# Binder substitutions on a surface of ribosomal protein L11 methyltransferase

The surface covered here, on ribosomal protein L11 methyltransferase from a Rhodospirillaceae bacterium, is made of several helices and a neighbouring loop near the N-terminus. A 64-residue minibinder lies across it with two strands, their adjoining loops and its second helix. All structures and all changes in binding are computed predictions, with no measurement behind them.

Target sequence: MTETDLKQKNIEPPFWAFAWPGGQAIARYILDNPSLVKNKSVLDLASGSGIAGIAALAASARHVDFNDIDPLACNSIHLNCAANGLKVYPSILRKNLIAGPTNKRSQKNSWEIIVAGDVFYEQPMSQKIFEWLLNRAREGTEVLIGDPGRCYFPEGPIEMLYQYSVKTSKMIEKEDEIVSRVYRLLHHGG

Starting binder, the initial lead: MSEKEKEKQKEIDKEMEELAKELAKKYPPLKIERFDGGIYKITIIKPEHLEEILEIVRRRARRR

This is the structural model for those sequences.
Amino acid sequence: MTETDLKQKNIEPPFWAFAWPGGQAIARYILDNPSLVKNKSVLDLASGSGIAGIAALAASARHVDFNDIDPLACNSIHLNCAANGLKVYPSILRKNLIAGPTNKRSQKNSWEIIVAGDVFYEQPMSQKIFEWLLNRAREGTEVLIGDPGRCYFPEGPIEMLYQYSVKTSKMIEKEDEIVSRVYRLLHHGG
Amino acid sequence: MSEKEKEKQKEIDKEMEELAKELAKKYPPLKIERFDGGIYKITIIKPEHLEEILEIVRRRARRR
Repeated sequence: MTETDLKQKNIEPPFWAFAWPGGQAIARYILDNPSLVKNKSVLDLASGSGIAGIAALAASARHVDFNDIDPLACNSIHLNCAANGLKVYPSILRKNLIAGPTNKRSQKNSWEIIVAGDVFYEQPMSQKIFEWLLNRAREGTEVLIGDPGRCYFPEGPIEMLYQYSVKTSKMIEKEDEIVSRVYRLLHHGG
Repeated sequence: MSEKEKEKQKEIDKEMEELAKELAKKYPPLKIERFDGGIYKITIIKPEHLEEILEIVRRRARRR
């Protein structure tokens, strides 16, 4: 990409760096409800830019693992943590946590809460992520999902907690502002 | 938010505004966004600038 291309287009951020509306809603919800994460171990699943996990740290989470498989997203998490005054290096899990059959017992539950923003954008991955999250909820983990109503948002045992009007890029989301919602997974059968 | 927390946030916001001006001059195009509640996000277009920008940002954070 040339310097002229950048100047001519006023280029929008790449997908891995964008603050997706689901992550924004989660971050707002955490800051408005800090007791949700205070003194708890948190996973920011498929974190992207890191804003949801950063909100958890700002709300005094005991520990946050930021997860993303994209090395550029992991670099963005480092940058955004530093920008928000976090003096220790973030704990980043650069790996596919969803890998393998969703029926298998996962690792022992190490997170008290999992937040997942904007993870339902393609199949079959959306179904695999949802099944993985449901298994974590059945094991006792609190699971929050942030999503603006994407077409692959799952049908399932979920409760809407709150909604926000959040900023976005018209090029990416087709609107300058959209409604994004925070949901909690229900763990029936447990 | 306490008055002390509000005053600290004002200081952070001023520092981030100064940082945004400095980085925008050297690393265009670059965007710094502030979300409700005082969470900042720095967006870069050219990933090759990341290490330099990160060092600048970390140096400023250490001075706080």

## The second strand

Binder Lys41 hydrogen-bonds to the backbone of target Ala17 and lies against Phe18, Ala19, Ser49, Ile51 and Asn80, so what does Lys41→Ile do?

The substitution is predicted to be beneficial, and this design becomes the current lead. Ile41 gives up target Ala17 and Phe18 but keeps the other contacts. Binder Phe35 gains target Ile51 and binder Ile39 gains Ala55, while binder Thr43 leaves Pro13. A compact, strand-favoring hydrophobe probably suits this partly nonpolar site better than a long, charged chain.

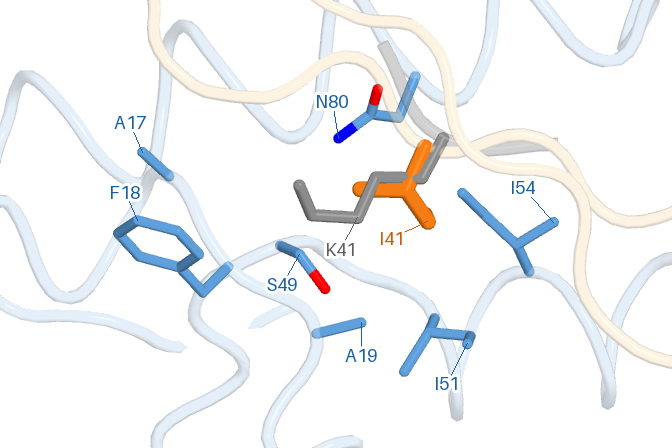
Lys41→Ile, with the old side chain in gray, the new one in orange, and target residues including Ala19, Ser49, Ile51 and Asn80 in blue. These views use one predicted model apiece and draw its polar contacts as dashes; a bond that most other predictions lack is treated as absent in the text.

What about Ile42→Leu, where the binder's isoleucine rests on target Leu79 and its backbone hydrogen-bonds to Asn80?

This design ranks far worse than the current lead. The backbone bond survives, but the binder shifts: its residues 42, 53 and 57 lose target Leu79, and its Leu54 loses His78. Branching at the beta carbon, which leucine lacks, may help seat the strand and helix together.

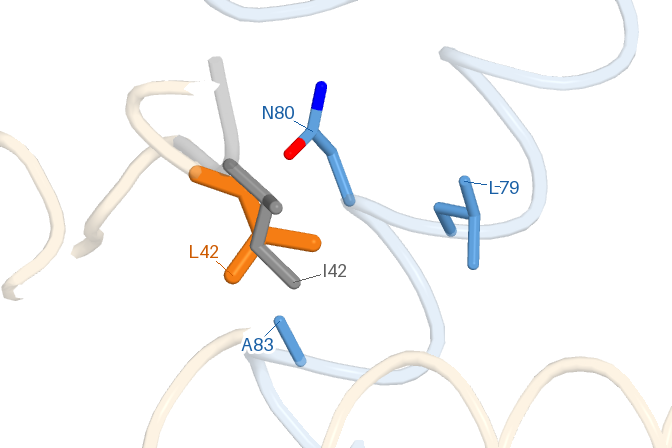
Ile42→Leu beside target Leu79, Asn80 and Ala83.

Binder Tyr40 makes a backbone hydrogen bond to target Asn84, so how does Tyr40→Thr fare?

It ranks worse, and tyrosine stays. Thr40 keeps the bond, while binder Leu54 gains target Asn75 and binder Val57 loses Ala83. These small changes do not clearly explain the result.

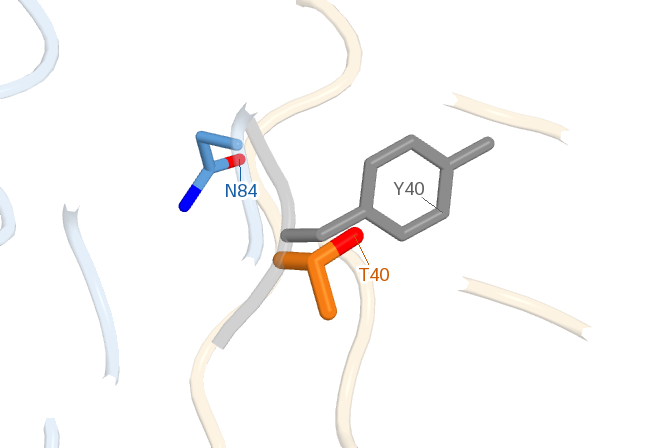
Tyr40→Thr next to target Asn84.

## The strands and their connecting turn

On the binder's first strand, Phe35 touches target Ala19, Gln24 and Ile51. What follows from Phe35→Leu?

The substitution is predicted to be neutral, and the current lead keeps phenylalanine. Leu35 loses target Ala19 but still reaches Gln24 and Ile51, suggesting that an aromatic ring is not essential.

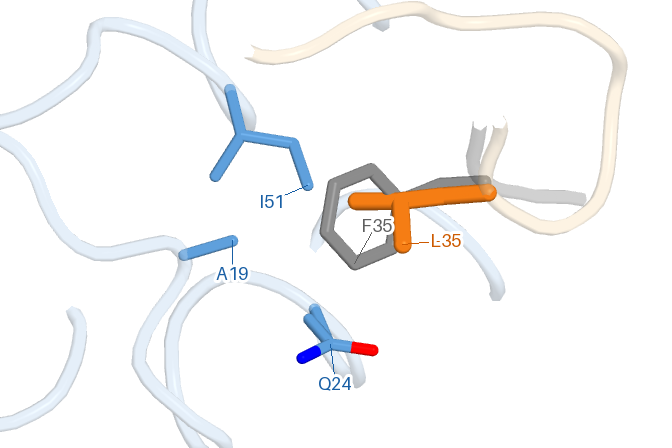
Phe35→Leu among target Ala19, Gln24 and Ile51.

What does Ile39→Gly do to a binder position that nestles against target Leu31, Ile54 and Ala55?

It is predicted to be strongly deleterious. No reliable bound arrangement emerges, so there are no new contacts to read. Glycine presumably leaves this hydrophobic patch uncovered and may also loosen the strand.

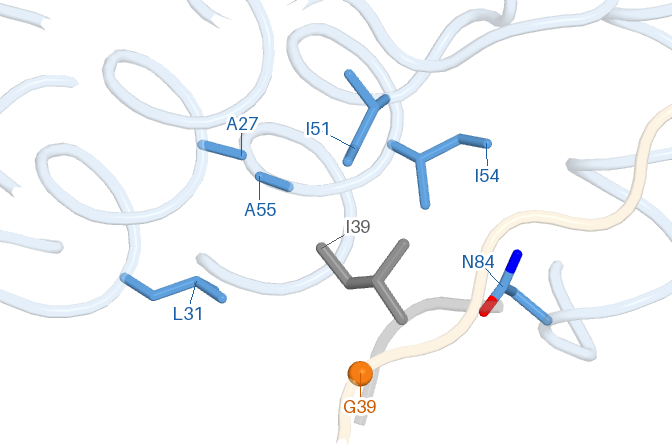
Ile39→Gly laid onto the earlier pose, near target Leu31, Ile54 and Ala55.

How does Phe35→Met compare, replacing the binder ring that meets target Ala19, Gln24 and Ile51?

The design ranks far worse, and the binder cannot be placed with confidence. Since leucine is tolerated, hydrophobicity alone seems insufficient. Flexible, unbranched methionine may fill the site less well.

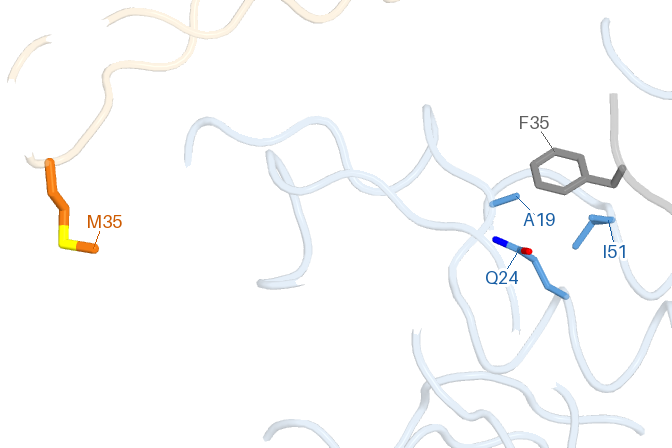
Phe35→Met overlaid on the earlier pose, with target Ala19, Gln24 and Ile51.

And Phe35→Ser, at the same contact with target Ala19, Gln24 and Ile51?

This too ranks far worse than the current lead, with no dependable model of the complex. Small, polar serine probably cannot cover the surface that phenylalanine or leucine does.

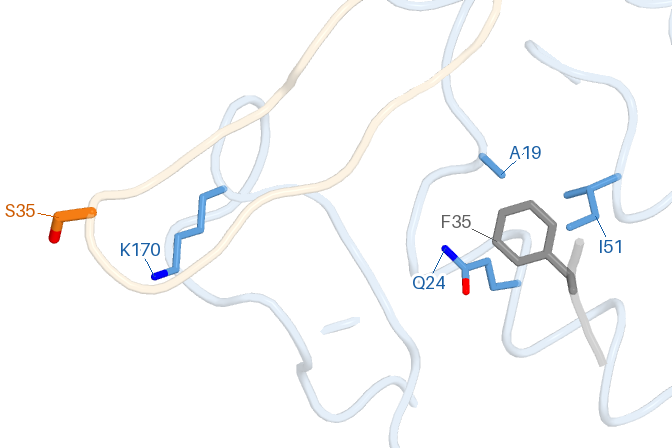
Phe35→Ser set on the earlier pose, with target Ala19, Gln24, Ile51 and Lys170.

Binder Asp36 forms a salt bridge with target Arg28, and binder Ile39 covers Leu31, Ile54 and Ala55. What comes of Asp36→Ala/Ile39→Lys?

The pair is predicted to be strongly deleterious. The binder adopts a different pose, in which neither new residue holds a steady contact. A charge facing the hydrophobic patch is a plausible cause, but its effect cannot be separated from the loss of the salt bridge.

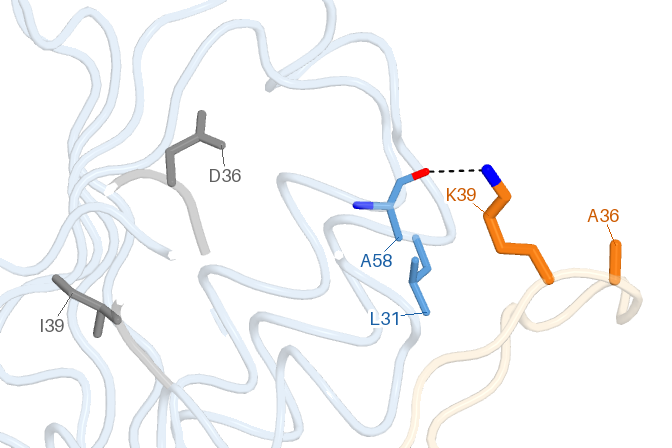
Asp36→Ala/Ile39→Lys, with the old binder laid onto the new pose near target Leu31 and Ala58.

## The second helix and the strand beside it

What happens with Ile39→Gly/Leu54→Met, given that binder Ile39 meets target Leu31, Ile54 and Ala55, and binder Leu54 meets His78 and Leu79?

The design ranks far worse and yields no trustworthy pose. The glycine substitution does as much by itself, so little can be learned about the methionine.

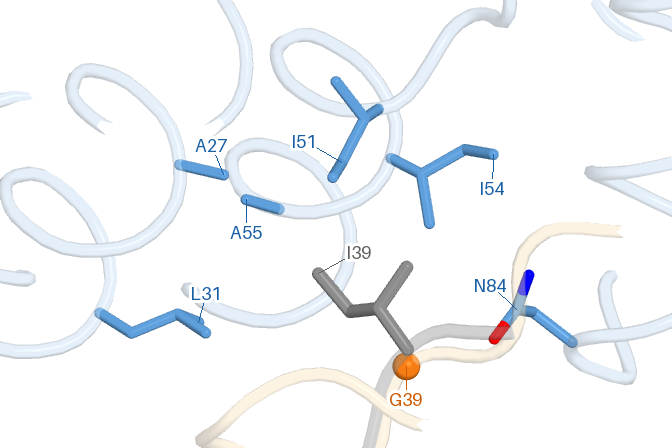
Ile39→Gly near target Leu31, Ile54 and Ala55.

Binder Ile53 leans on target Leu79 from the helix, so what is the effect of Ile53→Met?

The prediction is strongly deleterious, and the binder's placement becomes uncertain. Isoleucine's compact shape may be needed where several binder side chains crowd around target Leu79, though no new contacts are available to confirm this.

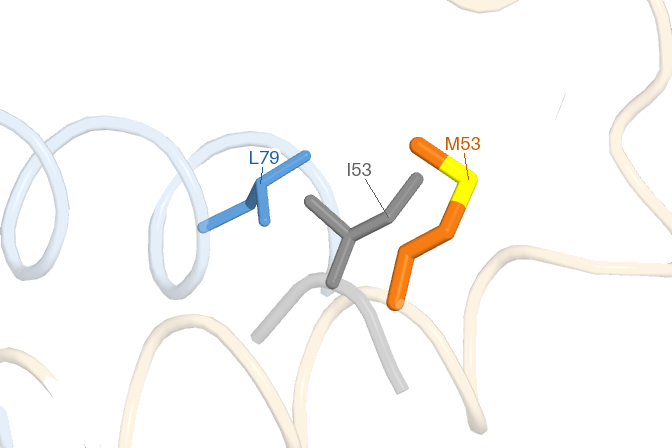
Ile53→Met beside target Leu79.

Back on the strand, binder Ile41 touches target Ala19, Ser49, Ile51 and Asn80. How does Ile41→Phe rank?

It ranks far worse, without a convincing bound pose. Isoleucine outranks both lysine and phenylalanine, which suggests a site that favors a nonpolar group but has little room for a ring.

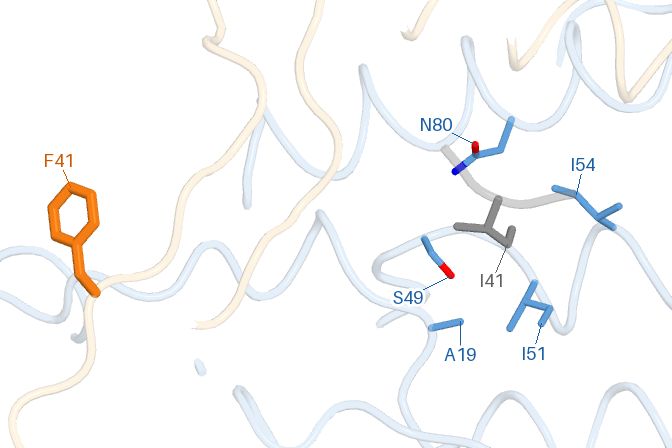
Ile41→Phe laid onto the earlier pose, among target Ala19, Ser49, Ile51 and Asn80.

## The strand-to-helix loop and its neighbours

Binder Ile44 only grazes target Ala17, so what does Ile44→Asn change?

The design ranks far better and becomes the current lead, carrying both Ile41 and Asn44. The backbone of Asn44 now hydrogen-bonds to the backbone of target Ala17, while binder Ile41 loses Ser49. Because the bond joins main-chain atoms, the side chain probably acts indirectly: asparagine readily adopts loop conformations that are difficult for isoleucine.

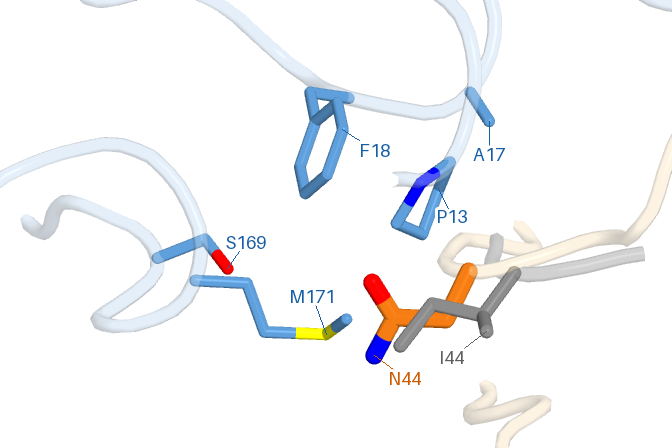
Ile44→Asn near target Pro13, Ala17 and Phe18.

With binder Asn44 bonded to target Ala17 and binder Leu54 against His78 and Leu79, what does Asn44→Ile/Leu54→Lys bring?

Together they are predicted to be strongly deleterious. Ile44 trades the backbone bond for contact with target Leu79, while Lys54 keeps the leucine's partners and hydrogen-bonds to target Asn75. Despite some gains elsewhere, binder Thr43 loses target Ala17, and binder Ile45 and Pro47 lose Trp16. Restoring isoleucine could explain the decline alone, leaving the lysine's effect unknown.

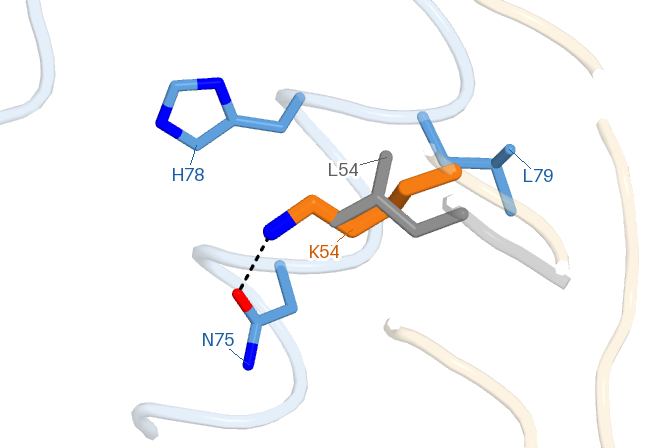
Leu54→Lys with target Asn75, His78 and Leu79.

What about Ile45→Asp, where the binder's isoleucine lies on target Trp16?

It ranks far worse than the current lead. Asp45 hardly reaches the tryptophan, binder Asn44 loses its bond to target Ala17, and binder Pro47 takes over from Leu50 against target Leu72. A carboxylate is a poor partner for an aromatic face, and losing that packing may unsettle the whole loop.

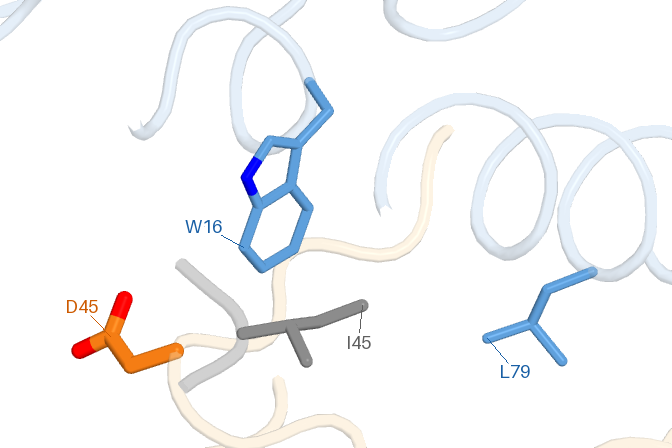
Ile45→Asp with target Trp16 and Leu79.

Binder Ile41 now touches target Ile51 and Asn80, and binder Pro47 sits against Pro14 and Trp16. How does Ile41→Lys/Pro47→Val fare?

A strongly deleterious effect is predicted. Lys41 hydrogen-bonds to the backbone of target Phe18 and touches Ala19 and Ser49, while Val47 moves to target Leu72. Binder Thr43 and Asn44 both lose their links to target Ala17. Lysine already ranks below isoleucine here, but either substitution could disturb the loop.

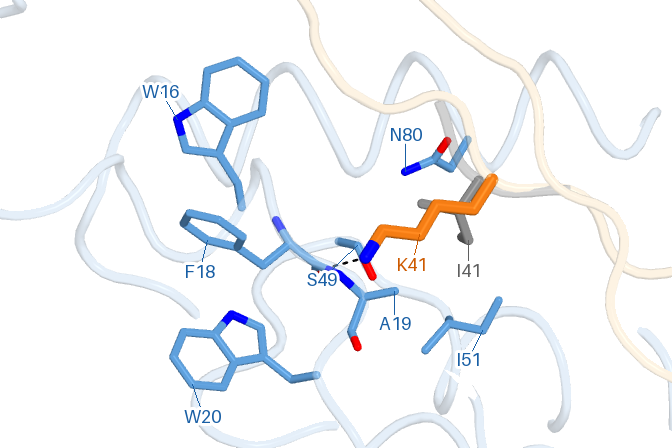
Ile41→Lys among target Phe18, Ala19, Ser49, Ile51 and Asn80.

## The turn and the second strand

Binder Asp36 pairs with target Arg28, while binder Ile42 touches Leu79 and bonds through its backbone to Asn80. What results from Asp36→Pro/Ile42→Val?

This design ranks better and becomes the current lead. Pro36 rests against target Arg28 without a salt bridge, Val42 keeps the isoleucine's interactions, and binder Ile41 regains target Ser49. Proline may stiffen the turn, and valine retains the beta branch that leucine lacks, but neither can be credited alone.

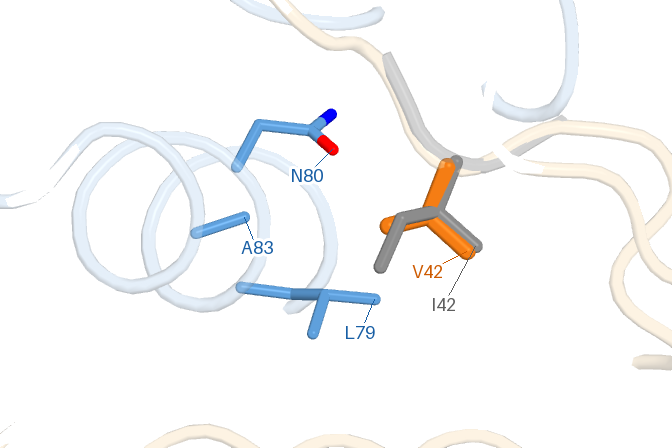
Ile42→Val beside target Leu79, Asn80 and Ala83.

## The whole interface

The best design overall carries Asp36→Pro/Lys41→Ile/Ile42→Val/Ile44→Asn. It ranks far better than the start, and its interface is predicted with confidence.

Its sequence: MSEKEKEKQKEIDKEMEELAKELAKKYPPLKIERFPGGIYIVTNIKPEHLEEILEIVRRRARRR

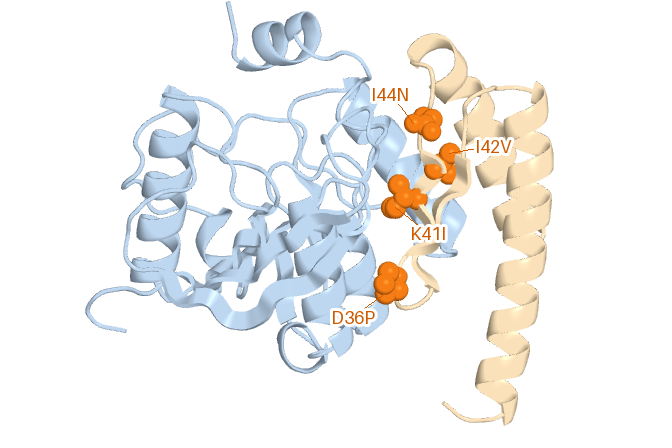
The final complex, with the target pale blue, the binder pale orange and the side chains that differ from the start as orange spheres.

The predictions favor closely fitted hydrophobic side chains on the binder's strands: phenylalanine or leucine at 35 against target Gln24 and Ile51, isoleucine at 39 over target Leu31, Ile54 and Ala55, and isoleucine at 41 beside target Ile51. Around target Leu79, they favor a beta-branched residue at binder position 42 and isoleucine at 53, accompanied by binder Leu54 and Val57. The salt bridge to target Arg28 appears dispensable, at least with binder Pro36 and Val42 together.

Along the target's N-terminal loop, they favor binder Asn44, with its backbone bond to target Ala17, and nonpolar cover for target Trp16 from binder Ile45 and Pro47. They argue against methionine or serine at binder position 35, glycine and probably lysine at 39, threonine at 40, lysine or phenylalanine at 41, leucine at 42, aspartate at 45 and methionine at 53. For predicted binding to this surface, a side chain's shape matters along with its hydrophobicity.